# Designing a nanobody against a bacterial cupin protein

Target, a bacterial cupin type-2 domain-containing protein: MELPKVNLKEVPVQHQKWGDGRYDRKRRHVSVALGNTREKRHPFDVEFTVIAPGHYNCPHHAHSRMSEFFIVVSGQGRVERNDDVFEIGPGDCFIQHSGTFHHILNTSETEELSFYIIADEVDGCELTINRP

Starting nanobody: QVQLQESGGGLVQAGGSLRLSCAASGTELYIEDVGWYRQAPGKEREFVAAIDHRGDTLYADSVKGRFTISRDNAKNTVYLQMNSLKPEDTAVYYCAVIPFIDEDLEDPDYWGQGTQVTVSS

Co-folded model of the target and the binder:
């Protein structure tokens, strides 16, 4: 299952819709396509995520051990990070350190918001949701 | 449209074994986080086991060491091997695609219809 490369077009799309229509995202698990498994763990996990217009990525939450680095590719959004709120657009980079509550909204009514997420691979990470 | 179909339930004596299957259409299960849940009469649905897209597994304490979740990617199927069954394992078992793993699963859109497991004493 180890490939030298993949193109995003060839990575299967995981389309997730839940929360009574609050969340609508499409994920491509790039690292899984490149052979990231429990038995041959990569040092980090990479996905490409596309959020539908007007939707959140997922509930407002924090990871106890995992940190996530984001690279915005297209669209517009808003990030709530602990008590901070900031806008994001193409080329913006930010990191969610472990323990940071965060919430990402696609603020466009018509355009998708897309970004890569690069997370360190850690064991025993717990997820805490404090609000939708 | 993702559709899930459980099978493999039935009546079994305490101490026996069953293997449940969850077959999917409309998605590739190896990229999904998949869980097994159960609901006994008069009780709330409870988490049993999950396998994530990387192959990591998680089990409820009540089933650790007795149940094993696994995946056959070629058949697009997730299994729950249930050994050393007890009467308290009696329930309808559901598989589900889990959009966001947390300590409580709220309301996944992709449940199967369920399969009855009955363990007689």
């Amino acid at each position: 299952m180890e490939l030298p490369k993949v193109n995003l077009k060839e990575v299967p799309v995981q389309h997730q819709k839940w929360g009574d229509g609050r969340y609508d995202r499409k994920r491509r698990h790039v690292s899984v396509a490149l052979g990231n498994t429990r038995e041959k763990r990569h040092p980090f996990d990479v996905e490409f995520t596309v959020i539908a217009p007007g939707h959140y990525n997922c509930p407002h939450h924090a990871h106890s051990r995992m940190s996530e680095f984001f690279i915005v590719v297209s669209g517009q959004g808003r990030v709530e990070r602990n008590d901070d709120v900031f806008e994001i657009g193409p080329g913006d980079c930010f990191i969610q350190h472990s323990g940071t509550f965060h919430h990402i909204l696609n603020t466009s009514e018509t355009e998708e918001l897309s970004f890569y997420i690069i997370a360190d691979e850690v064991d025993g990470c717990e997820l805490t949701i404090n609000r939708p | 449209q993702v559709q899930l179909q459980e099978s493999g339930g039935g009546l079994v004596q305490a101490g026996g074994s069953l293997r449940l299957s969850c077959a999917a259409s409309g998605t590739e299960l190896y990229i999904e986080d998949v869980g097994w849940y159960r609901q006994a009469p008069g009780k709330e649905r409870e988490f049993v086991a999950a396998i994530d897209h990387r192959g990591d597994t998680l089990y409820a304490d009540s089933v650790k060491g007795r149940f094993t979740i696994s995946r056959d990617n070629a058949k697009n199927t997730v299994y729950l091997q249930m050994n050393s069954l007890k009467p308290e394992d009696t329930a309808v078992y559901y598989c589900a695609v889990i959009p966001f793993i947390d300590e409580d699963l709220e309301d996944p859109d992709y449940w199967g219809q369920g399969t009855q497991v009955t363990v007689s004493s």

Residues are numbered sequentially along each chain, without an antibody numbering scheme. All structures and effects on binding are computed rather than measured.

The site is formed by target strands and neighbouring loops, and all three of the nanobody's binding loops (CDRs) reach it. In CDR1, Y30 rests on target V32, while I31 and E32 meet target Q14. In CDR2, H53 lies against target H29, and R54 and D56 form salt bridges with target E121 and R41, respectively. In CDR3, P99 sits on target W18, and F100 fits among target W18, C58, P59, H61, L127 and I129.

1. The first candidate combines D52→H and D56→S in CDR2 and ranks better than the start. D52 has no steady partner, whereas H52 packs against target H63. Position 56 gives up its salt bridge to target R41, and the serine hydrogen bonds to target H63 and touches C125 and L127. The nanobody shifts, moving its I31 onto target H29 and V32 and letting its H53 bond to target R27. The new contacts around H63 may explain the gain, though neither mutation can be credited alone. Both are carried forward.

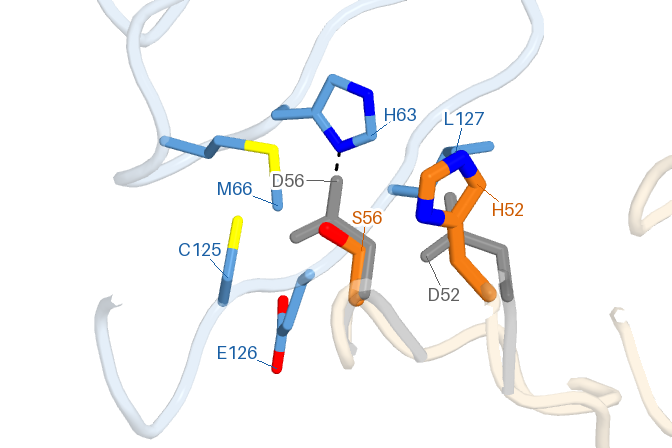
D52→H and D56→S near target H63, C125 and L127, with the old binder laid onto the new pose, old side chains in gray, new ones in orange and target residues in blue. Dashes in these pictures mark polar contacts in a single prediction; the discussion ignores those that don't recur across predictions.

2. P99→L, in CDR3, ranks far worse than the best design so far. The proline rests on target W18 while its backbone hydrogen bonds to target Q16 and R25. Leucine packs against W18 and Q16 but loses the bond to Q16. Proline's ring restricts the backbone, so it probably holds the loop in a shape that suits this surface.

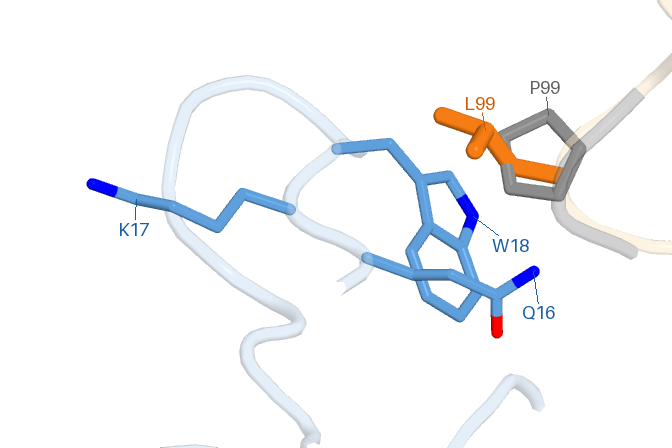
P99→L beside target Q16, K17 and W18.

3. With S56→T, the candidate ranks far worse. Threonine keeps serine's hydrogen bond to target H63 and its contacts with C125 and L127, and adds packing against H63 and E126. No lost contact explains the result, but the extra methyl group may be awkward to accommodate.

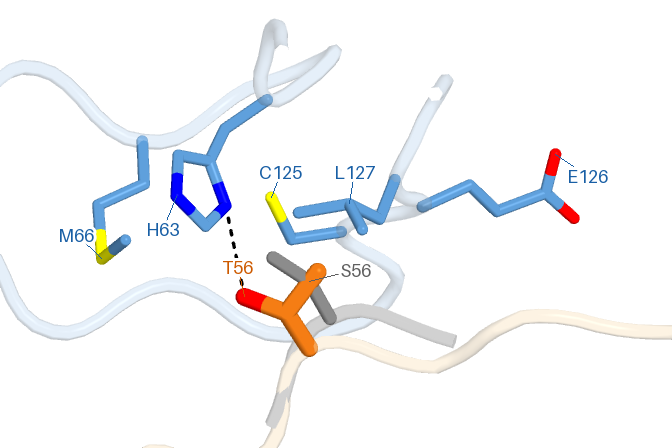
S56→T among target H63, M66, C125, E126 and L127.

4. The CDR2 mutation T57→D ranks worse. T57 pairs its backbone with that of target C125 and L127, much as neighbouring strands do in a sheet. Aspartate instead forms a salt bridge with target R38, and the pose shifts, separating binder H52 from target H63 and breaking the bond from binder H53 to target R27. The new charge pair apparently cannot make up for these losses.

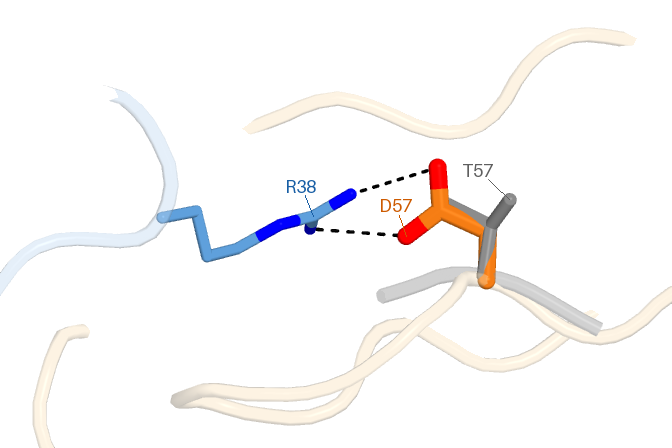
T57→D and target R38, with the old binder laid onto the new pose.

5. Together, R54→T and L58→F in CDR2 rank far worse. In the best design so far, R54 forms salt bridges with target D45, E47 and E68 and packs against M66 and A119. The short, neutral threonine still touches D45 and gains a backbone bond to target R38, but the salt bridges vanish and the nanobody moves. Position 58 only grazes the target with either side chain. Losing the arginine is the likelier cause, although this pair cannot establish it.

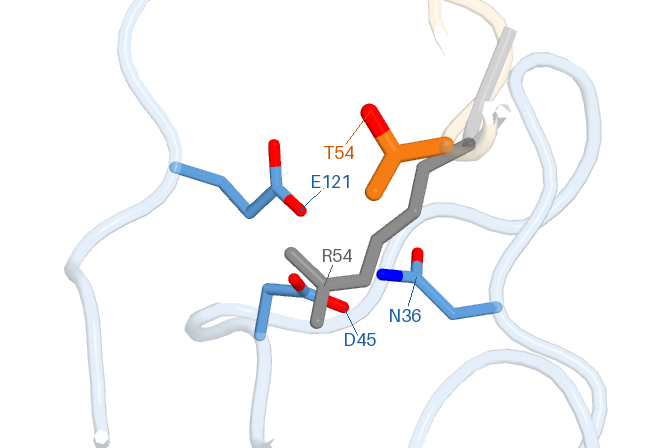
R54→T near target N36, D45 and E121, with the old binder laid onto the new pose.

6. Y30→G, in CDR1, leaves the ranking about the same. Removing the ring ends its contact with target V32, while binder H53 gains one with target H29. The tyrosine seems to contribute little overall, but glycine offers no advantage and is not kept.

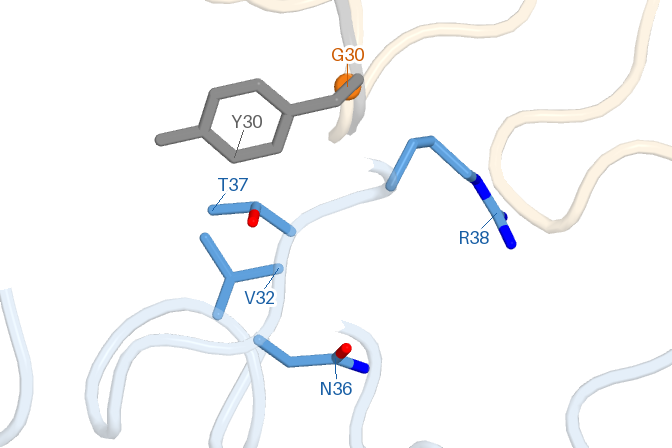
Y30→G beside target V32, N36, T37 and R38.

7. The candidate with P99→I ranks far worse. Proline provides packing on target W18 and backbone bonds to Q16 and R25. The isoleucine variant cannot be placed reliably on the target, so its contacts offer no explanation.

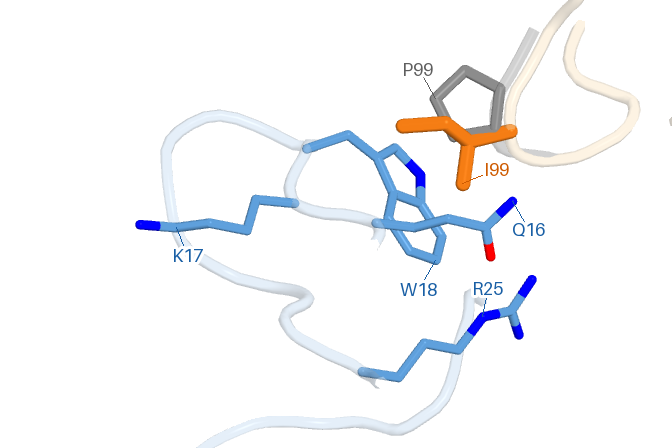
P99→I with target Q16, K17, W18 and R25.

8. S56→G ranks far worse. Without the hydroxyl, the hydrogen bond to target H63 disappears, and glycine leaves target L127 and only brushes C125. Taken with the threonine result, this suggests that the position needs a side chain that can hydrogen bond while taking up very little room.

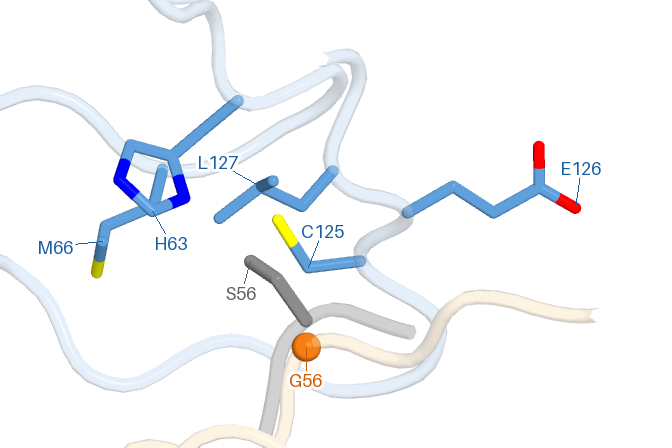
S56→G among target H63, M66, C125, E126 and L127.

9. Combining H52→R with T57→I gives a candidate that ranks far worse. I57 preserves the backbone pairing with target C125 and L127. R52 still packs against target H63 and also reaches L127, but it brings a positive charge close to target R25 and R27. Repulsion is a plausible cause, though a cost from the isoleucine cannot be excluded.

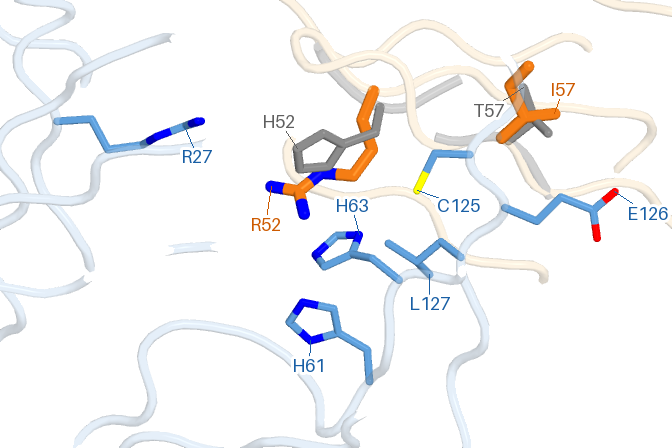
H52→R and T57→I near target R27, H61, H63, C125 and L127.

10. The pair H53→Y and S56→K ranks far worse. Y53 retains histidine's hydrogen bonds to target R27 and E47 and adds contact with H29. K56 still bonds to target H63 and extends to M66, while binder H52 loses its contact with H63. The long lysine may crowd its neighbour, but the effects of the two mutations are not separated.

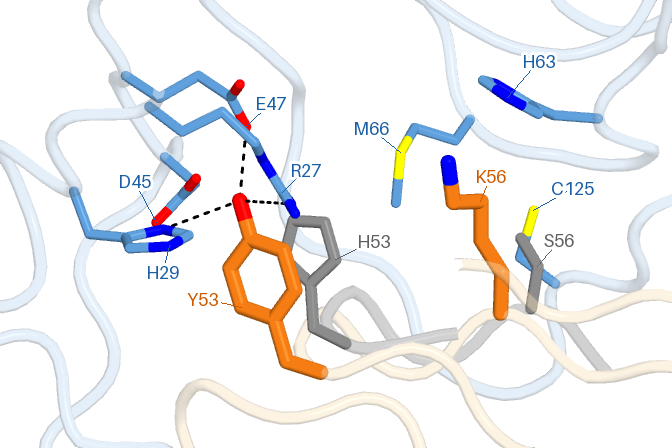
H53→Y and S56→K with target R27, H29, E47, H63 and M66.

11. H53→N ranks better and is carried forward. The smaller asparagine keeps the hydrogen bond to target R27 and gives up the one to E47, while binder R54 now lies near the like charge of R27. These contacts do not explain the gain. One possibility is that a compact amide fits more easily beside the acidic target residues that R54 engages.

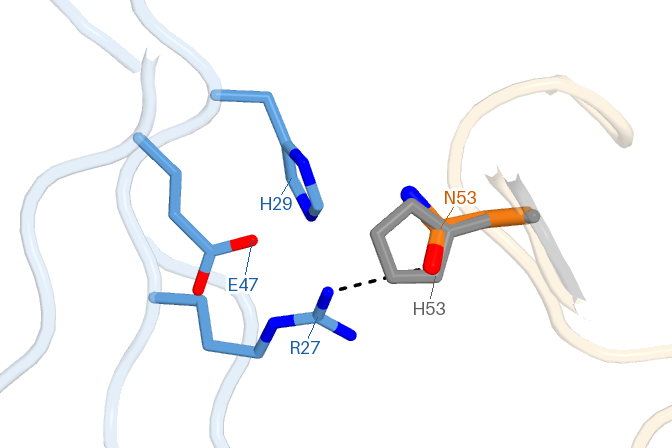
H53→N beside target R27, H29 and E47.

12. P99→I, now made in the design carrying N53, ranks far worse. Isoleucine packs against target Q16 and W18 and keeps the backbone bond to Q16, but loses the one to R25. As with leucine, a hydrophobic side chain seems unable to stand in for proline's backbone geometry.

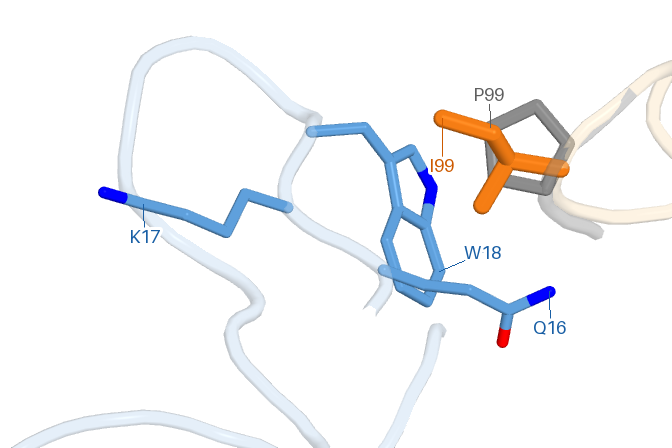
P99→I beside target Q16, K17 and W18.

13. With R54→G, the design ranks worse. Glycine makes only a glancing contact with target R38, and the salt bridges to target D45, E47 and E68 are gone, along with the packing on M66 and A119. This single mutation supports the inference that a long, positive side chain suits the acidic patch.

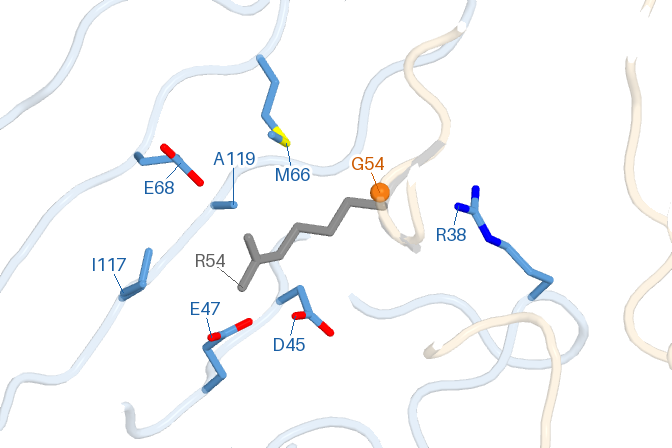
R54→G with target R38, D45, E47, M66, E68 and A119.

14. The mutation S56→N ranks far worse. Asparagine maintains the hydrogen bond to target H63 and the contacts with C125 and L127. It also packs against H63, which binder H52 no longer does. The same exchange accompanies lysine at position 56, again suggesting too little space for anything larger than serine.

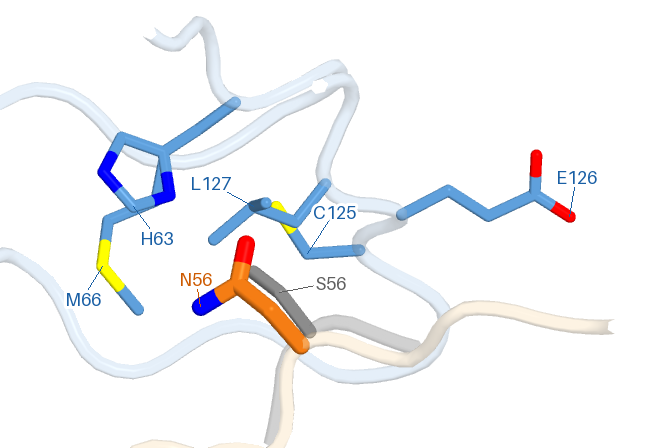
S56→N among target H63, M66, C125, E126 and L127.

15. Y30→I ranks better and joins the best design so far. Tyrosine touches only target V32, whereas isoleucine also packs against target T37 and R38, and its backbone hydrogen bonds to R38. In the nanobody framework, N73 gains a backbone bond to target E39. A closer fit to this target loop appears to outweigh the like charges brought together, binder R54 near target R38 and binder D72 near target E39.

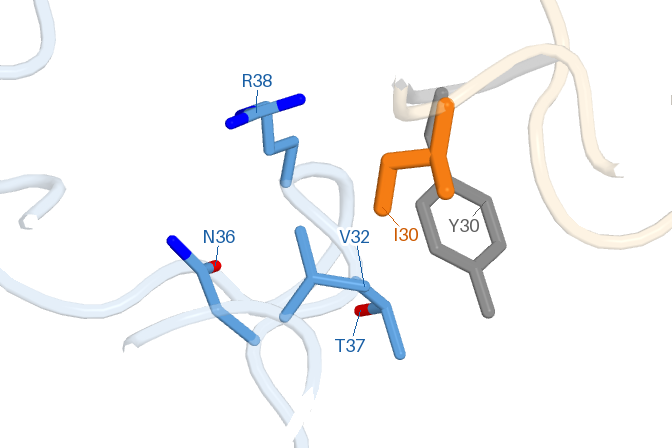
Y30→I beside target V32, N36, T37 and R38.

16. A candidate carrying T57→S and P99→G ranks far worse. Both positions keep their backbone hydrogen bonds, but glycine loses proline's packing on target Q16 and W18, and binder I30 comes away from target T37 and R38. The other mutations at position 99 make the missing proline the main suspect, although the serine is not tested alone.

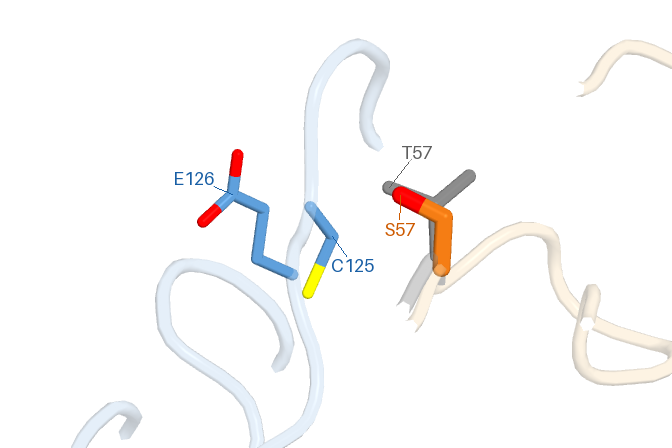
T57→S beside target C125 and E126.

17. E106→D, in CDR3, makes no appreciable difference to the ranking. Neither acidic side chain has a lasting contact with the target, which probably explains why the length matters so little. E106 is retained.

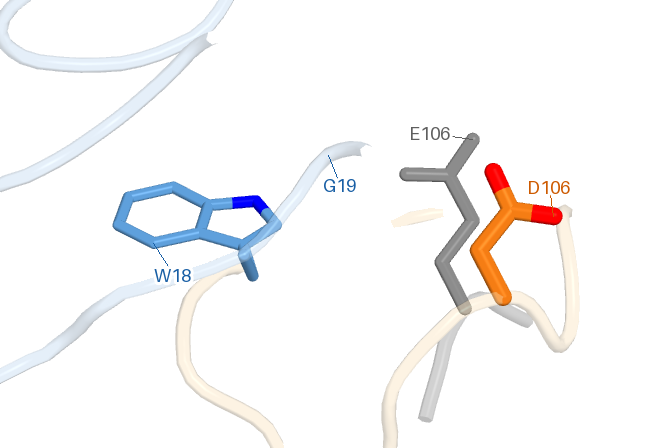
E106→D with target W18 and G19.

18. E32→N in CDR1 and G55→E in CDR2 together rank about the same as the best design so far. Asparagine preserves glutamate's hydrogen bond to target Q14, so that bond seems not to need a charge. G55 skims target C125, and E55 only skims C125 and R38. Elsewhere, gains and losses may cancel: for example, binder H52 reaches target L127, while binder I30 loses its bond to target R38. Neither mutation is kept.

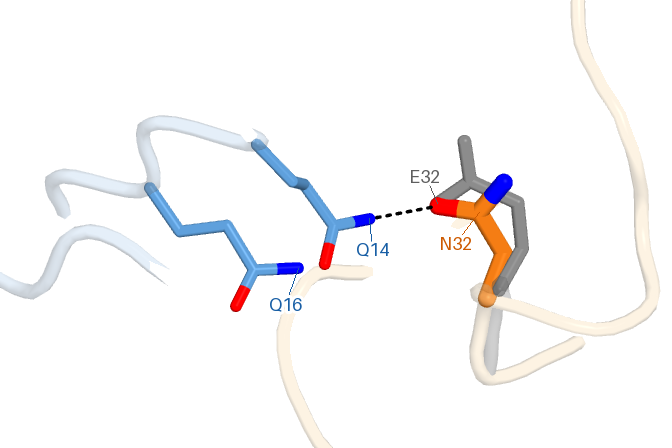
E32→N beside target Q14 and Q16.

The best design overall is candidate 15: QVQLQESGGGLVQAGGSLRLSCAASGTELIIEDVGWYRQAPGKEREFVAAIHNRGSTLYADSVKGRFTISRDNAKNTVYLQMNSLKPEDTAVYYCAVIPFIDEDLEDPDYWGQGTQVTVSS

It carries Y30→I, D52→H, H53→N and D56→S, ranks far better than the starting nanobody, and has a confidently predicted interface.

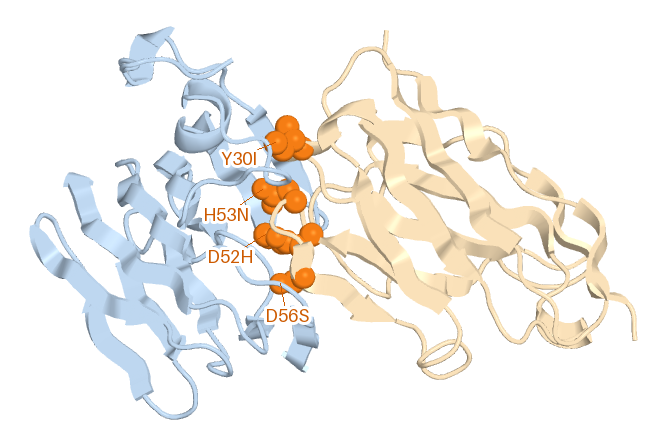
The whole final complex, with the target in pale blue, the nanobody in pale orange and the side chains that differ from the start as orange spheres.

Against this target, the predictions favor a closely fitted CDR2. Binder position 54 is best served by arginine, reaching target D45, E47 and E68. Serine at 56, accompanied by histidine at 52, suits the surface around target H63. A compact asparagine at 53 bonds to target R27, and the backbone at 57 pairs with target C125 and L127. In CDR1, isoleucine at 30 is preferred against target V32, T37 and R38. In CDR3, proline at 99 is favored on target W18. Its neighbour F100 is extensively packed in the model, although no candidate tests it.

The predictions argue against replacing binder P99, enlarging or removing the side chain of S56, losing R54 or placing aspartate at 57. Less certainly, they disfavor a positive charge at 52, close to target R25 and R27. Binder positions 32, 55 and 106 tolerate the mutations tried, with no gain in predicted binding.